User: A loop proline sits at the heart of a site on YslB from Exiguobacterium, and I have a nanobody design against it.

The target: METMSQPIFAIELLRDYVLTDLLGEDYAQVIYWSGKRVARKFPTMSDDELTAFFAEAGWGELTIKKERGSKFTYELIPPPATQAKATGYYQLEAGFLAEQIAGRFQCVAEGYADPTRKAVQITVQLDRKDDYE

The starting binder: EVQLVESGGGLVQAGGSLRLSCAASGFSVSNRANYWYRQAPGKEREWVAAIYYLDRTAYADSVKGRFTISRDNSKNTVYLQMNSLKPEDTAVYYCNVVDYDGNDRRNNYWGQGTQVTVSS

Structure prediction before any mutation:
Amino acid sequence: METMSQPIFAIELLRDYVLTDLLGEDYAQVIYWSGKRVARKFPTMSDDELTAFFAEAGWGELTIKKERGSKFTYELIPPPATQAKATGYYQLEAGFLAEQIAGRFQCVAEGYADPTRKAVQITVQLDRKDDYE
Amino acid sequence: EVQLVESGGGLVQAGGSLRLSCAASGFSVSNRANYWYRQAPGKEREWVAAIYYLDRTAYADSVKGRFTISRDNSKNTVYLQMNSLKPEDTAVYYCNVVDYDGNDRRNNYWGQGTQVTVSS
């Protein structure tokens, strides 16, 4: 029988095949913005809530590594079926994290995903000029 | 204008139950993130429960299985059903709503809080 659960394959089917086919060359850009929109539907107020969301969404185990100044660093360990994907795949998670941080500090924020063999480092960089609001 | 008013707090013995209400005006509670937080004397405010878009819910580990968040769209009210209360649940309980304005700014609205005291 299969070596991964139904929820993992269902997510892979949608993210790897359906969305890739629909969005084509625009996949990374559109999915990044979609992540920001999801964050607005599911805003988080605490780190505990953020990590719970990642687990519930099937995105994997999120660890908050560093929160200093304008830079926030996370490590994501995706489920096995979604590990070792290209950078564009994880733009959903990067956009989500960027918008969560932007909302907390009321600043523009950008997220960057840097995948490795079994993990994804996600960095969120704030643009502090909006602090004057 | 958004306004949130908590009610239903009080004194209860350990093992008892209370139901908190958060009546909202100035917006609809449906299709928005609504939260309960609590703050014990001398401690930081902590997240307790959330209800999101499509009524998905989430709970802090310390209350999971004992507390239930819900909302009634017809009364524009969010609830927190608290069962099997412990002295450690003693705190001021706050409801919170997150909204985004026309400039995509996240706004947090808080109620004034309602005291819950659980005696042994």
């Amino acid at each position: 029988m299969e070596t991964m659960s139904q929820p993992i394959f269902a997510i892979e089917l949608l993210r790897d095949y359906v969305l890739t086919d629909l969005l084509g060359e625009d996949y990374a850009q559109v999915i990044y913005w979609s992540g920001k929109r999801v964050a607005r539907k599911f805003p988080t107020m605490s780190d505990d809530e953020l990590t719970a969301f990642f687990a519930e969404a099937g995105w994997g185990e999120l660890t908050i590594k560093k929160e200093r100044g304008s830079k926030f660093t996370y490590e994501l360990i995706p489920p096995p079926a979604t590990q070792a994907k290209a950078t564009g795949y994880y733009q959903l998670e990067a956009g989500f994290l960027a918008e969560q941080i932007a909302g907390r500090f009321q600043c523009v924020a950008e997220g960057y995903a840097d995948p490795t063999r079994k993990a994804v480092q996600i960095t969120v960089q704030l643009d502090r000029k909006d602090d004057y609001e | 204008e958004v306004q949130l008013v908590e009610s239903g707090g009080g004194l209860v013995q350990a093992g008892g139950s209370l139901r908190l209400s958060c009546a909202a005006s100035g917006f609809s509670v449906s299709n928005r993130a609504n939260y309960w937080y609590r703050q014990a004397p001398g401690k930081e405010r902590e997240w307790v429960a959330a209800i999101y878009y499509l009524d998905r819910t989430a709970y802090a580990d310390s209350v999971k299985g004992r507390f239930t968040i819900s909302r009634d769209n017809s009364k524009n009210t969010v609830y927190l059903q608290m069962n099997s209360l412990k002295p450690e649940d003693t705190a001021v309980y706050y409801c919170n709503v997150v909204d985004y304005d026309g400039n995509d700014r996240r706004n947090n609205y808080w109620g004034q809080g309602t005291q819950v005291t659980v005696s042994s």

What can swaps in the binder teach me?

Model: They show which side chains suit this surface, though every structure and binding effect here is computed rather than measured. Numbering is sequential along each chain, with no antibody scheme.

User: The first round swaps Tyr53 to Trp and Arg106 to Trp. In CDR2, Tyr53 rests on target Lys41 and Phe42. In CDR3, Arg106 touches target Pro43 and Gly103 and hydrogen-bonds to Gln100 and the Thr44 backbone. Does the binder bind better?

Model: No, it is predicted to bind far worse, so the starting design stays. No reliable pose emerges. Losing the arginine's hydrogen bonds may matter, but either swap could be responsible.

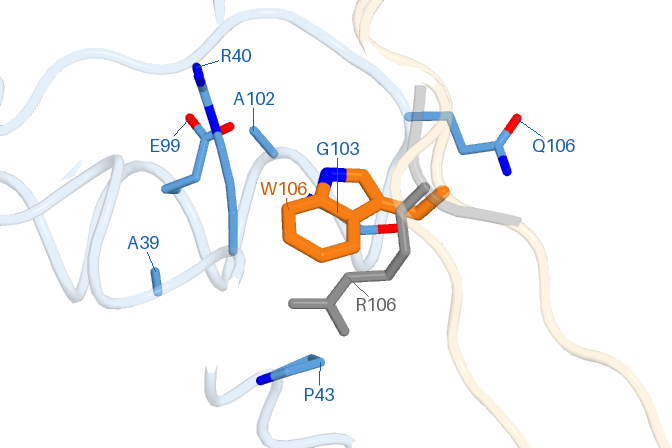
Arg106 to Trp, with the old side chain gray, the new one orange, and target residues including Pro43, Glu99 and Gly103 blue. Each close-up shows one of several predicted models, with close polar atoms joined by dashes; the text counts only contacts that most of the models share.

User: Ala58 in CDR2 has no steady target contact. Is Ala58 to Leu deleterious to binding?

Model: No; it is predicted to be highly advantageous, and this becomes the best design so far. Leucine reaches Ala52, Phe53 and Glu56 on a target helix, probably burying nonpolar surface that alanine is too short to cover.

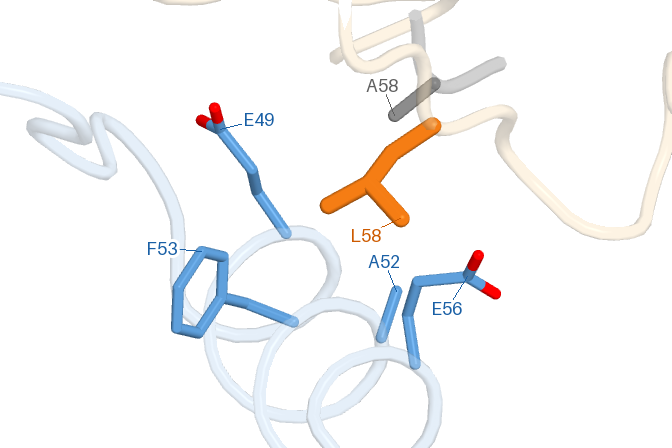
Ala58 to Leu beside target Ala52, Phe53 and Glu56.

User: Asp104 in CDR3 forms a salt bridge with target Arg40 and a backbone hydrogen bond to target Tyr132. Does Asp104 to Glu favour or disfavour binding?

Model: It does neither in the prediction, so Asp104 stays. Glutamate keeps the bridge, suggesting that either length of acid fits. The Tyr132 bond goes, as does one from binder Arg105 to target Gln106.

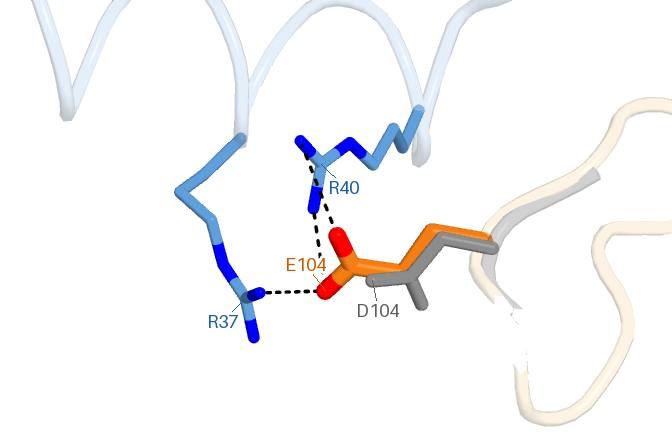
Asp104 to Glu near target Arg37 and Arg40.

User: Binder Leu58 lies against target Ala52, Phe53 and Glu56. Will Leu58 to Glu let the binder engage more strongly?

Model: No, far less strongly by prediction, and Leu58 is kept. The variant has no dependable pose. A carboxylate is probably costly to bury on this patch, and target Glu56 may repel it.

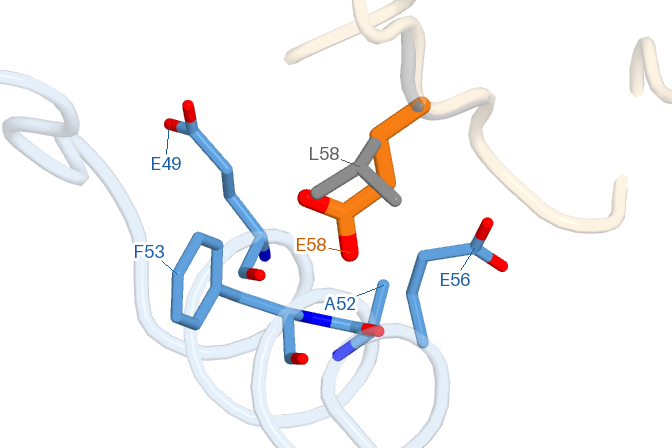
Leu58 to Glu, laid onto the earlier pose, near target Ala52, Phe53 and Glu56.

User: This round pairs Ala50 to Tyr with Asp104 to Tyr. Ala50 in CDR2 grazes target Glu49, while binder Asp104 holds target Arg40 and Tyr132. Say whether the pair hurts or helps.

Model: It hurts predicted binding badly, and neither swap is kept. No trustworthy pose remains to inspect. A ring might crowd position 50, and tyrosine at 104 cannot form a salt bridge, but the effects cannot be separated.

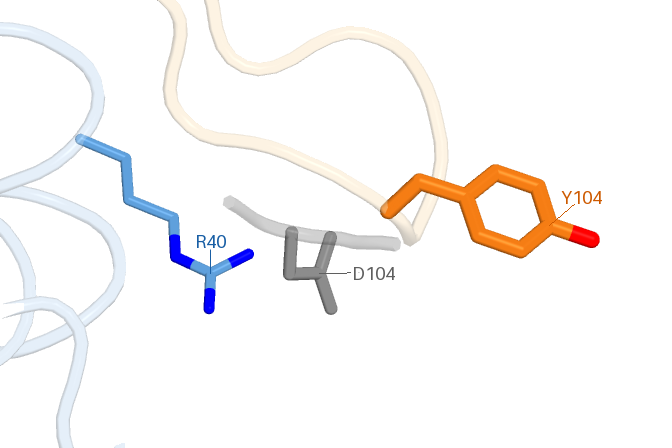
Asp104 to Tyr, laid onto the earlier pose, beside target Arg40.

User: Tyr35 in CDR1 hydrogen-bonds to the target's Pro43 backbone and touches its Met45 and Glu49. Tyr52 in CDR2 covers target Phe42 and Pro43 and hydrogen-bonds to Glu49. Is binding better with Tyr35 to Lys and Tyr52 to Phe?

Model: Yes, predicted binding is better, and both join Leu58 in the best design so far. Lys35 keeps the backbone bond and forms a salt bridge with target Glu49, while Phe52 keeps the ring contacts. Binder Tyr37 now touches and hydrogen-bonds to Glu49, and binder Trp110 meets target Met45 as binder Val98 leaves it. New partners for Glu49 plausibly outweigh the lost hydroxyl, though the credit belongs to the pair.

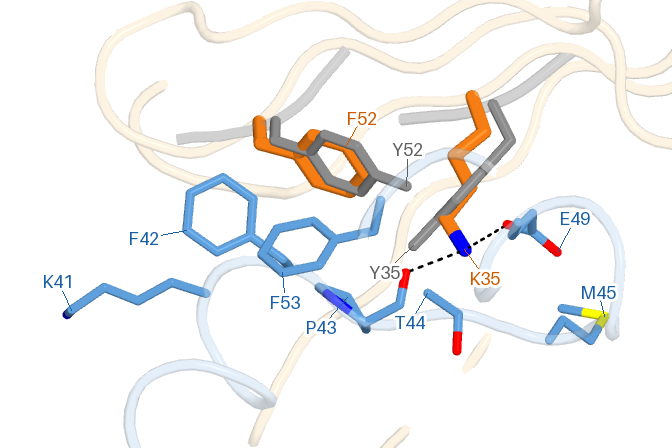
Tyr35 to Lys and Tyr52 to Phe around target Phe42, Pro43, Met45 and Glu49.

User: Asn107 in CDR3 makes no lasting contact with the target. Is Asn107 to Tyr deleterious?

Model: No, it is computed to be neutral, and Asn107 stays. Tyrosine finds no steady partner either, which likely explains the indifference.

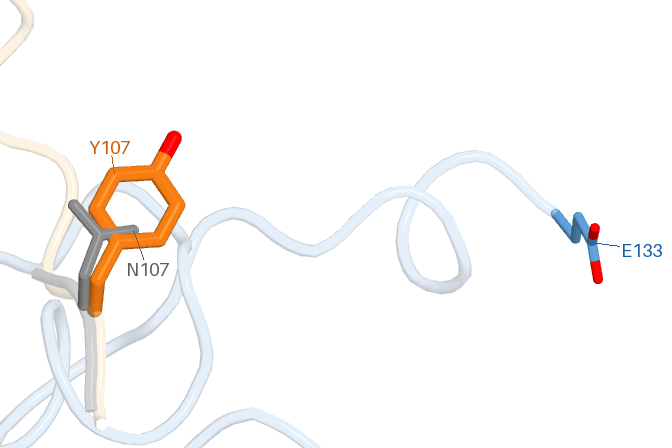
Asn107 to Tyr, shown with target Glu133.

User: Binder Phe52 sits on target Phe42 and Pro43. Comment on whether Phe52 to Arg favours or disfavours binding.

Model: It is predicted to do neither, so Phe52 remains. Arginine keeps target Phe42, leaves Pro43 and forms a salt bridge with Glu56. Binder Tyr53 gains target Phe42 and binder Arg56 settles against Glu56, but binder Leu58 loses target Phe53. Gains and losses may cancel.

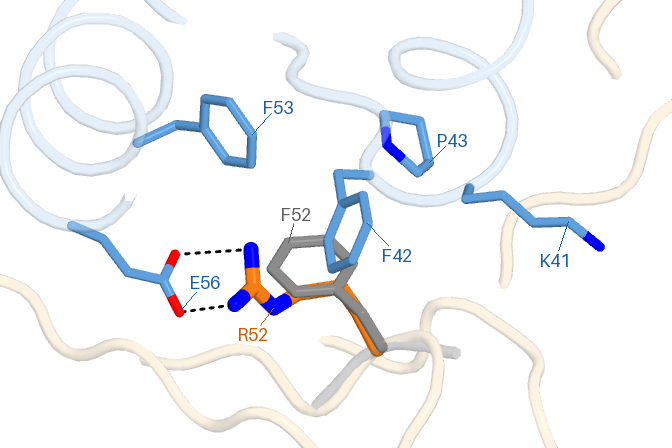
Phe52 to Arg among target Phe42, Pro43, Phe53 and Glu56.

User: Arg105 in CDR3 now has no steady partner. Will Arg105 to Ser let the binder engage more strongly?

Model: No, about as strongly, as modelled, and Arg105 stays. Serine also makes no lasting contact, so this side chain seems to contribute little.

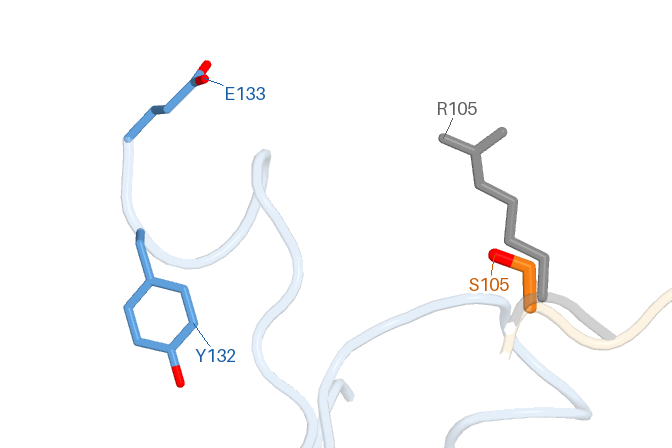
Arg105 to Ser, shown with target Tyr132 and Glu133.

User: Back at binder Leu58, over target Ala52, Phe53 and Glu56, does Leu58 to Met hurt or help?

Model: Neither, in the prediction, so leucine stays. Methionine covers the same residues, although binder Trp47 loses target Asp48. Another nonpolar chain of similar size apparently serves as well.

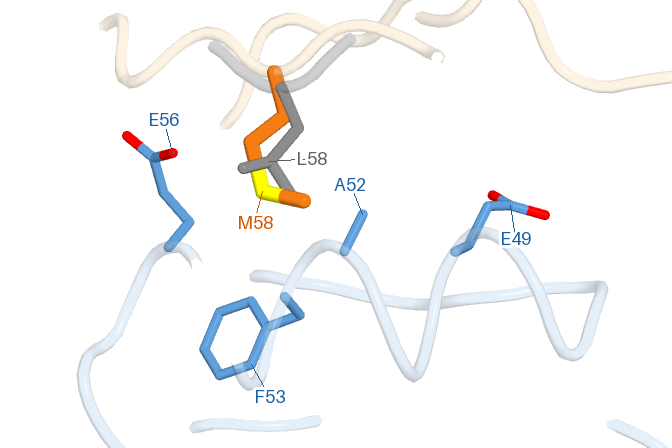
Leu58 to Met against target Ala52, Phe53 and Glu56.

User: Binder Asp104 pairs with target Arg40, and Asn108 in CDR3 brushes target Met45. Does the binder bind better with Asp104 to Ser and Asn108 to Arg?

Model: No, predicted binding is worse, and both are dropped. Ser104 replaces the salt bridge with a hydrogen bond. Arg108 lies on target Met45 and bonds to the backbones of target Gly103 and Arg104. Binder Lys35 takes over close contact with target Glu49 from binder Tyr37. Making the loop more positive near the target's arginines may be the cost, but neither swap is tested alone.

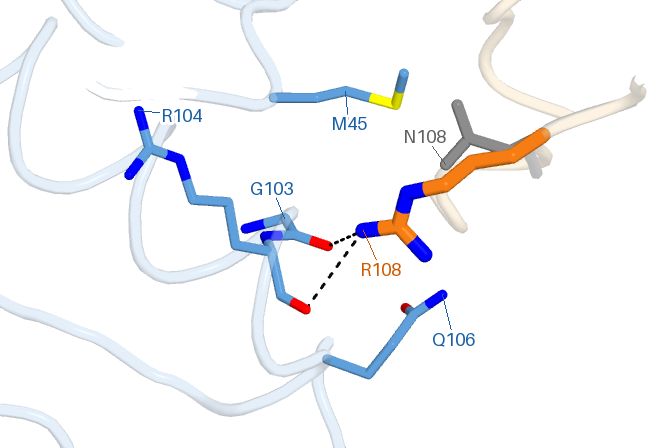
Asn108 to Arg near target Met45, Gly103 and Arg104.

User: Given that light touch on target Met45, is binder Asn108 to Asp deleterious?

Model: No, it is predicted to be neutral, and Asn108 stays. Aspartate sits against Met45 and binder Tyr100 reaches target Pro43, while binder Arg106 loses Pro43 and its bond to target Gln100. This looks like an even trade.

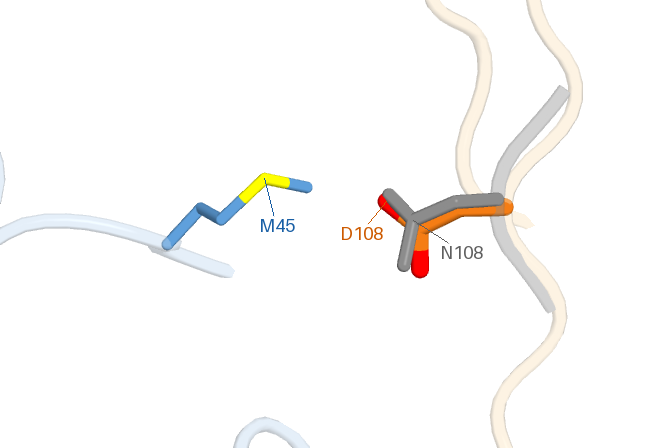
Asn108 to Asp beside target Met45.

User: Binder Lys35 bonds to the target's Pro43 backbone and Glu49, while binder Arg105 has no steady contact. Do Lys35 to Met and Arg105 to Asp together favour or disfavour binding?

Model: They strongly disfavour predicted binding and are discarded. Met35 only skims target Pro43, Met45 and Glu49, Asp105 grazes target Gln106, and binder Tyr37 no longer rests against Glu49. Losing lysine's polar bonds is the likelier cause, since position 105 tolerates serine, though aspartate there could also contribute.

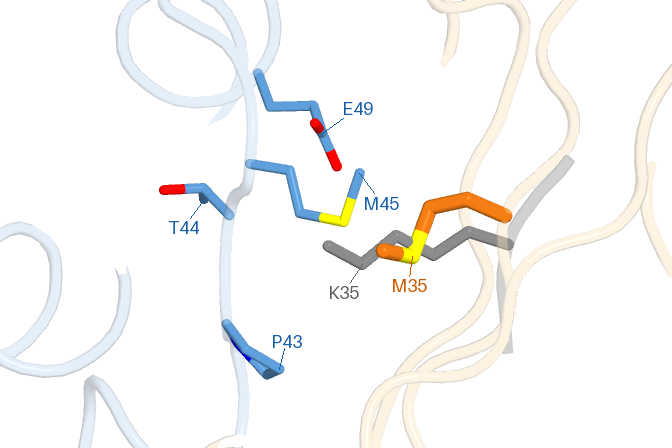
Lys35 to Met near target Pro43, Met45 and Glu49.

User: Binder Asp104 still has its salt bridge to target Arg40. Will Asp104 to Asn make the binder engage more strongly?

Model: No, it is expected to engage about as strongly, so Asp104 remains. Asparagine touches and hydrogen-bonds to Arg40, and binder Tyr100 gains target Pro43. The charge appears dispensable when a similarly shaped polar group takes its place.

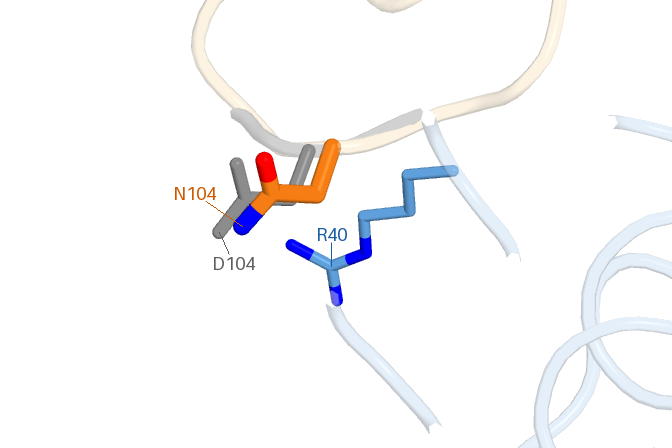
Asp104 to Asn beside target Arg40.

User: Say whether Leu58 to Ile hurts or helps, where the binder meets target Ala52, Phe53 and Glu56.

Model: Neither, as computed, and Leu58 is retained. Isoleucine reaches the same patch, while binder Arg56 rests on target Glu56 and binder Tyr37 eases off target Glu49. Nonpolar bulk seems to matter more than branching.

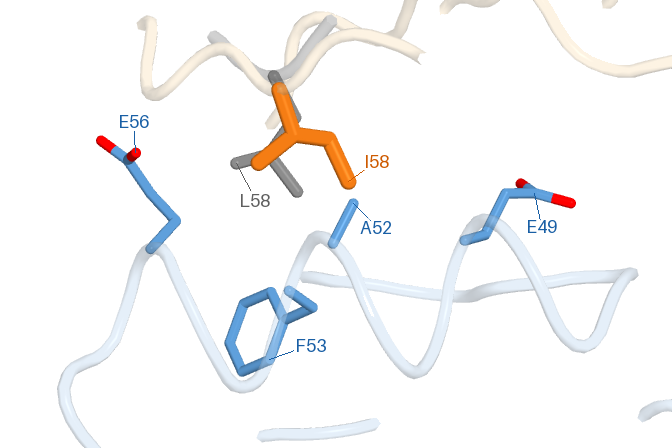
Leu58 to Ile against target Ala52, Phe53 and Glu56.

User: This round combines Lys35 to Thr and Tyr100 to Leu. Binder Lys35 holds the target's Pro43 backbone and Glu49, and Tyr100 in CDR3 leans on target Arg40. Is binding better?

Model: No, it is predicted to be far worse, so neither is kept. Thr35 has no steady contact, Leu100 touches target Arg40 and Pro43, and the pose shifts. Binder Phe52 gains target Glu49 and Ala52, and binder Tyr53 gains target Phe42. However, binder Ala33 loses target Pro43, and binder Tyr37 loses target Met45 and its Glu49 bond. Threonine may be too short to anchor the binder, though Leu100 could share the blame.

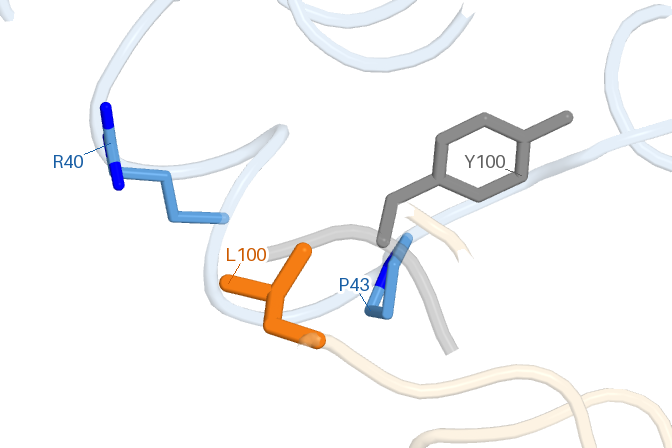
Tyr100 to Leu near target Arg40 and Pro43, with the old binder laid onto the new pose.

User: Binder Tyr53 rests on target Lys41. Is Tyr53 to Phe deleterious?

Model: No, it is neutral in the prediction, and Tyr53 stays. Phenylalanine keeps that contact, suggesting the hydroxyl adds little. Binder Arg105 also comes to touch target Tyr132.

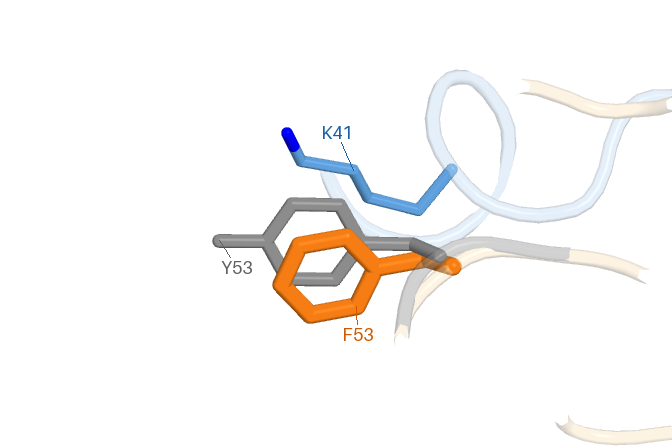
Tyr53 to Phe beside target Lys41.

User: Which design comes out best overall?

Model: The one carrying Ala58 to Leu, Tyr35 to Lys and Tyr52 to Phe. It is predicted to bind far better than the start, with a confidently modelled interface.

Its sequence: EVQLVESGGGLVQAGGSLRLSCAASGFSVSNRANKWYRQAPGKEREWVAAIFYLDRTLYADSVKGRFTISRDNSKNTVYLQMNSLKPEDTAVYYCNVVDYDGNDRRNNYWGQGTQVTVSS

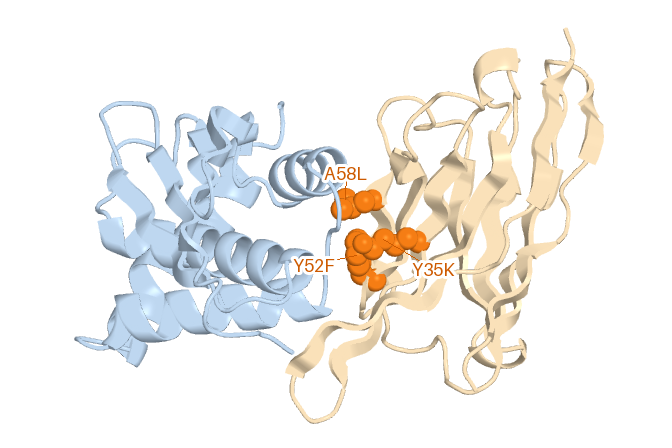
The final complex, with the target pale blue, the binder pale orange and the side chains that differ from the start as orange spheres.

User: What does this target want from a binder?

Model: The predictions favour a medium-sized nonpolar side chain at binder position 58, over target Ala52, Phe53 and Glu56. Leucine, methionine and isoleucine serve alike. They also favour Lys35, introduced with Phe52, linking the target's Pro43 backbone to its Glu49 with support from binder Tyr37.

Around the target loop, position 52 accepts phenylalanine or arginine, and 53 accepts tyrosine or phenylalanine. Binder Ala33, Val98 and Arg106 surround target Pro43, while framework Trp47 and Trp110 add contacts nearby, though their individual worth is untested. Target Arg40 meets binder Tyr100 and an acid or asparagine at 104. Single swaps at binder positions 105, 107 and 108 change little.

The predictions argue against alanine or glutamate at 58. With less certainty, because the swaps come in pairs, they also discourage methionine or threonine at 35, tryptophans at 53 and 106, tyrosines at 50 and 104, and serine at 104 with arginine at 108.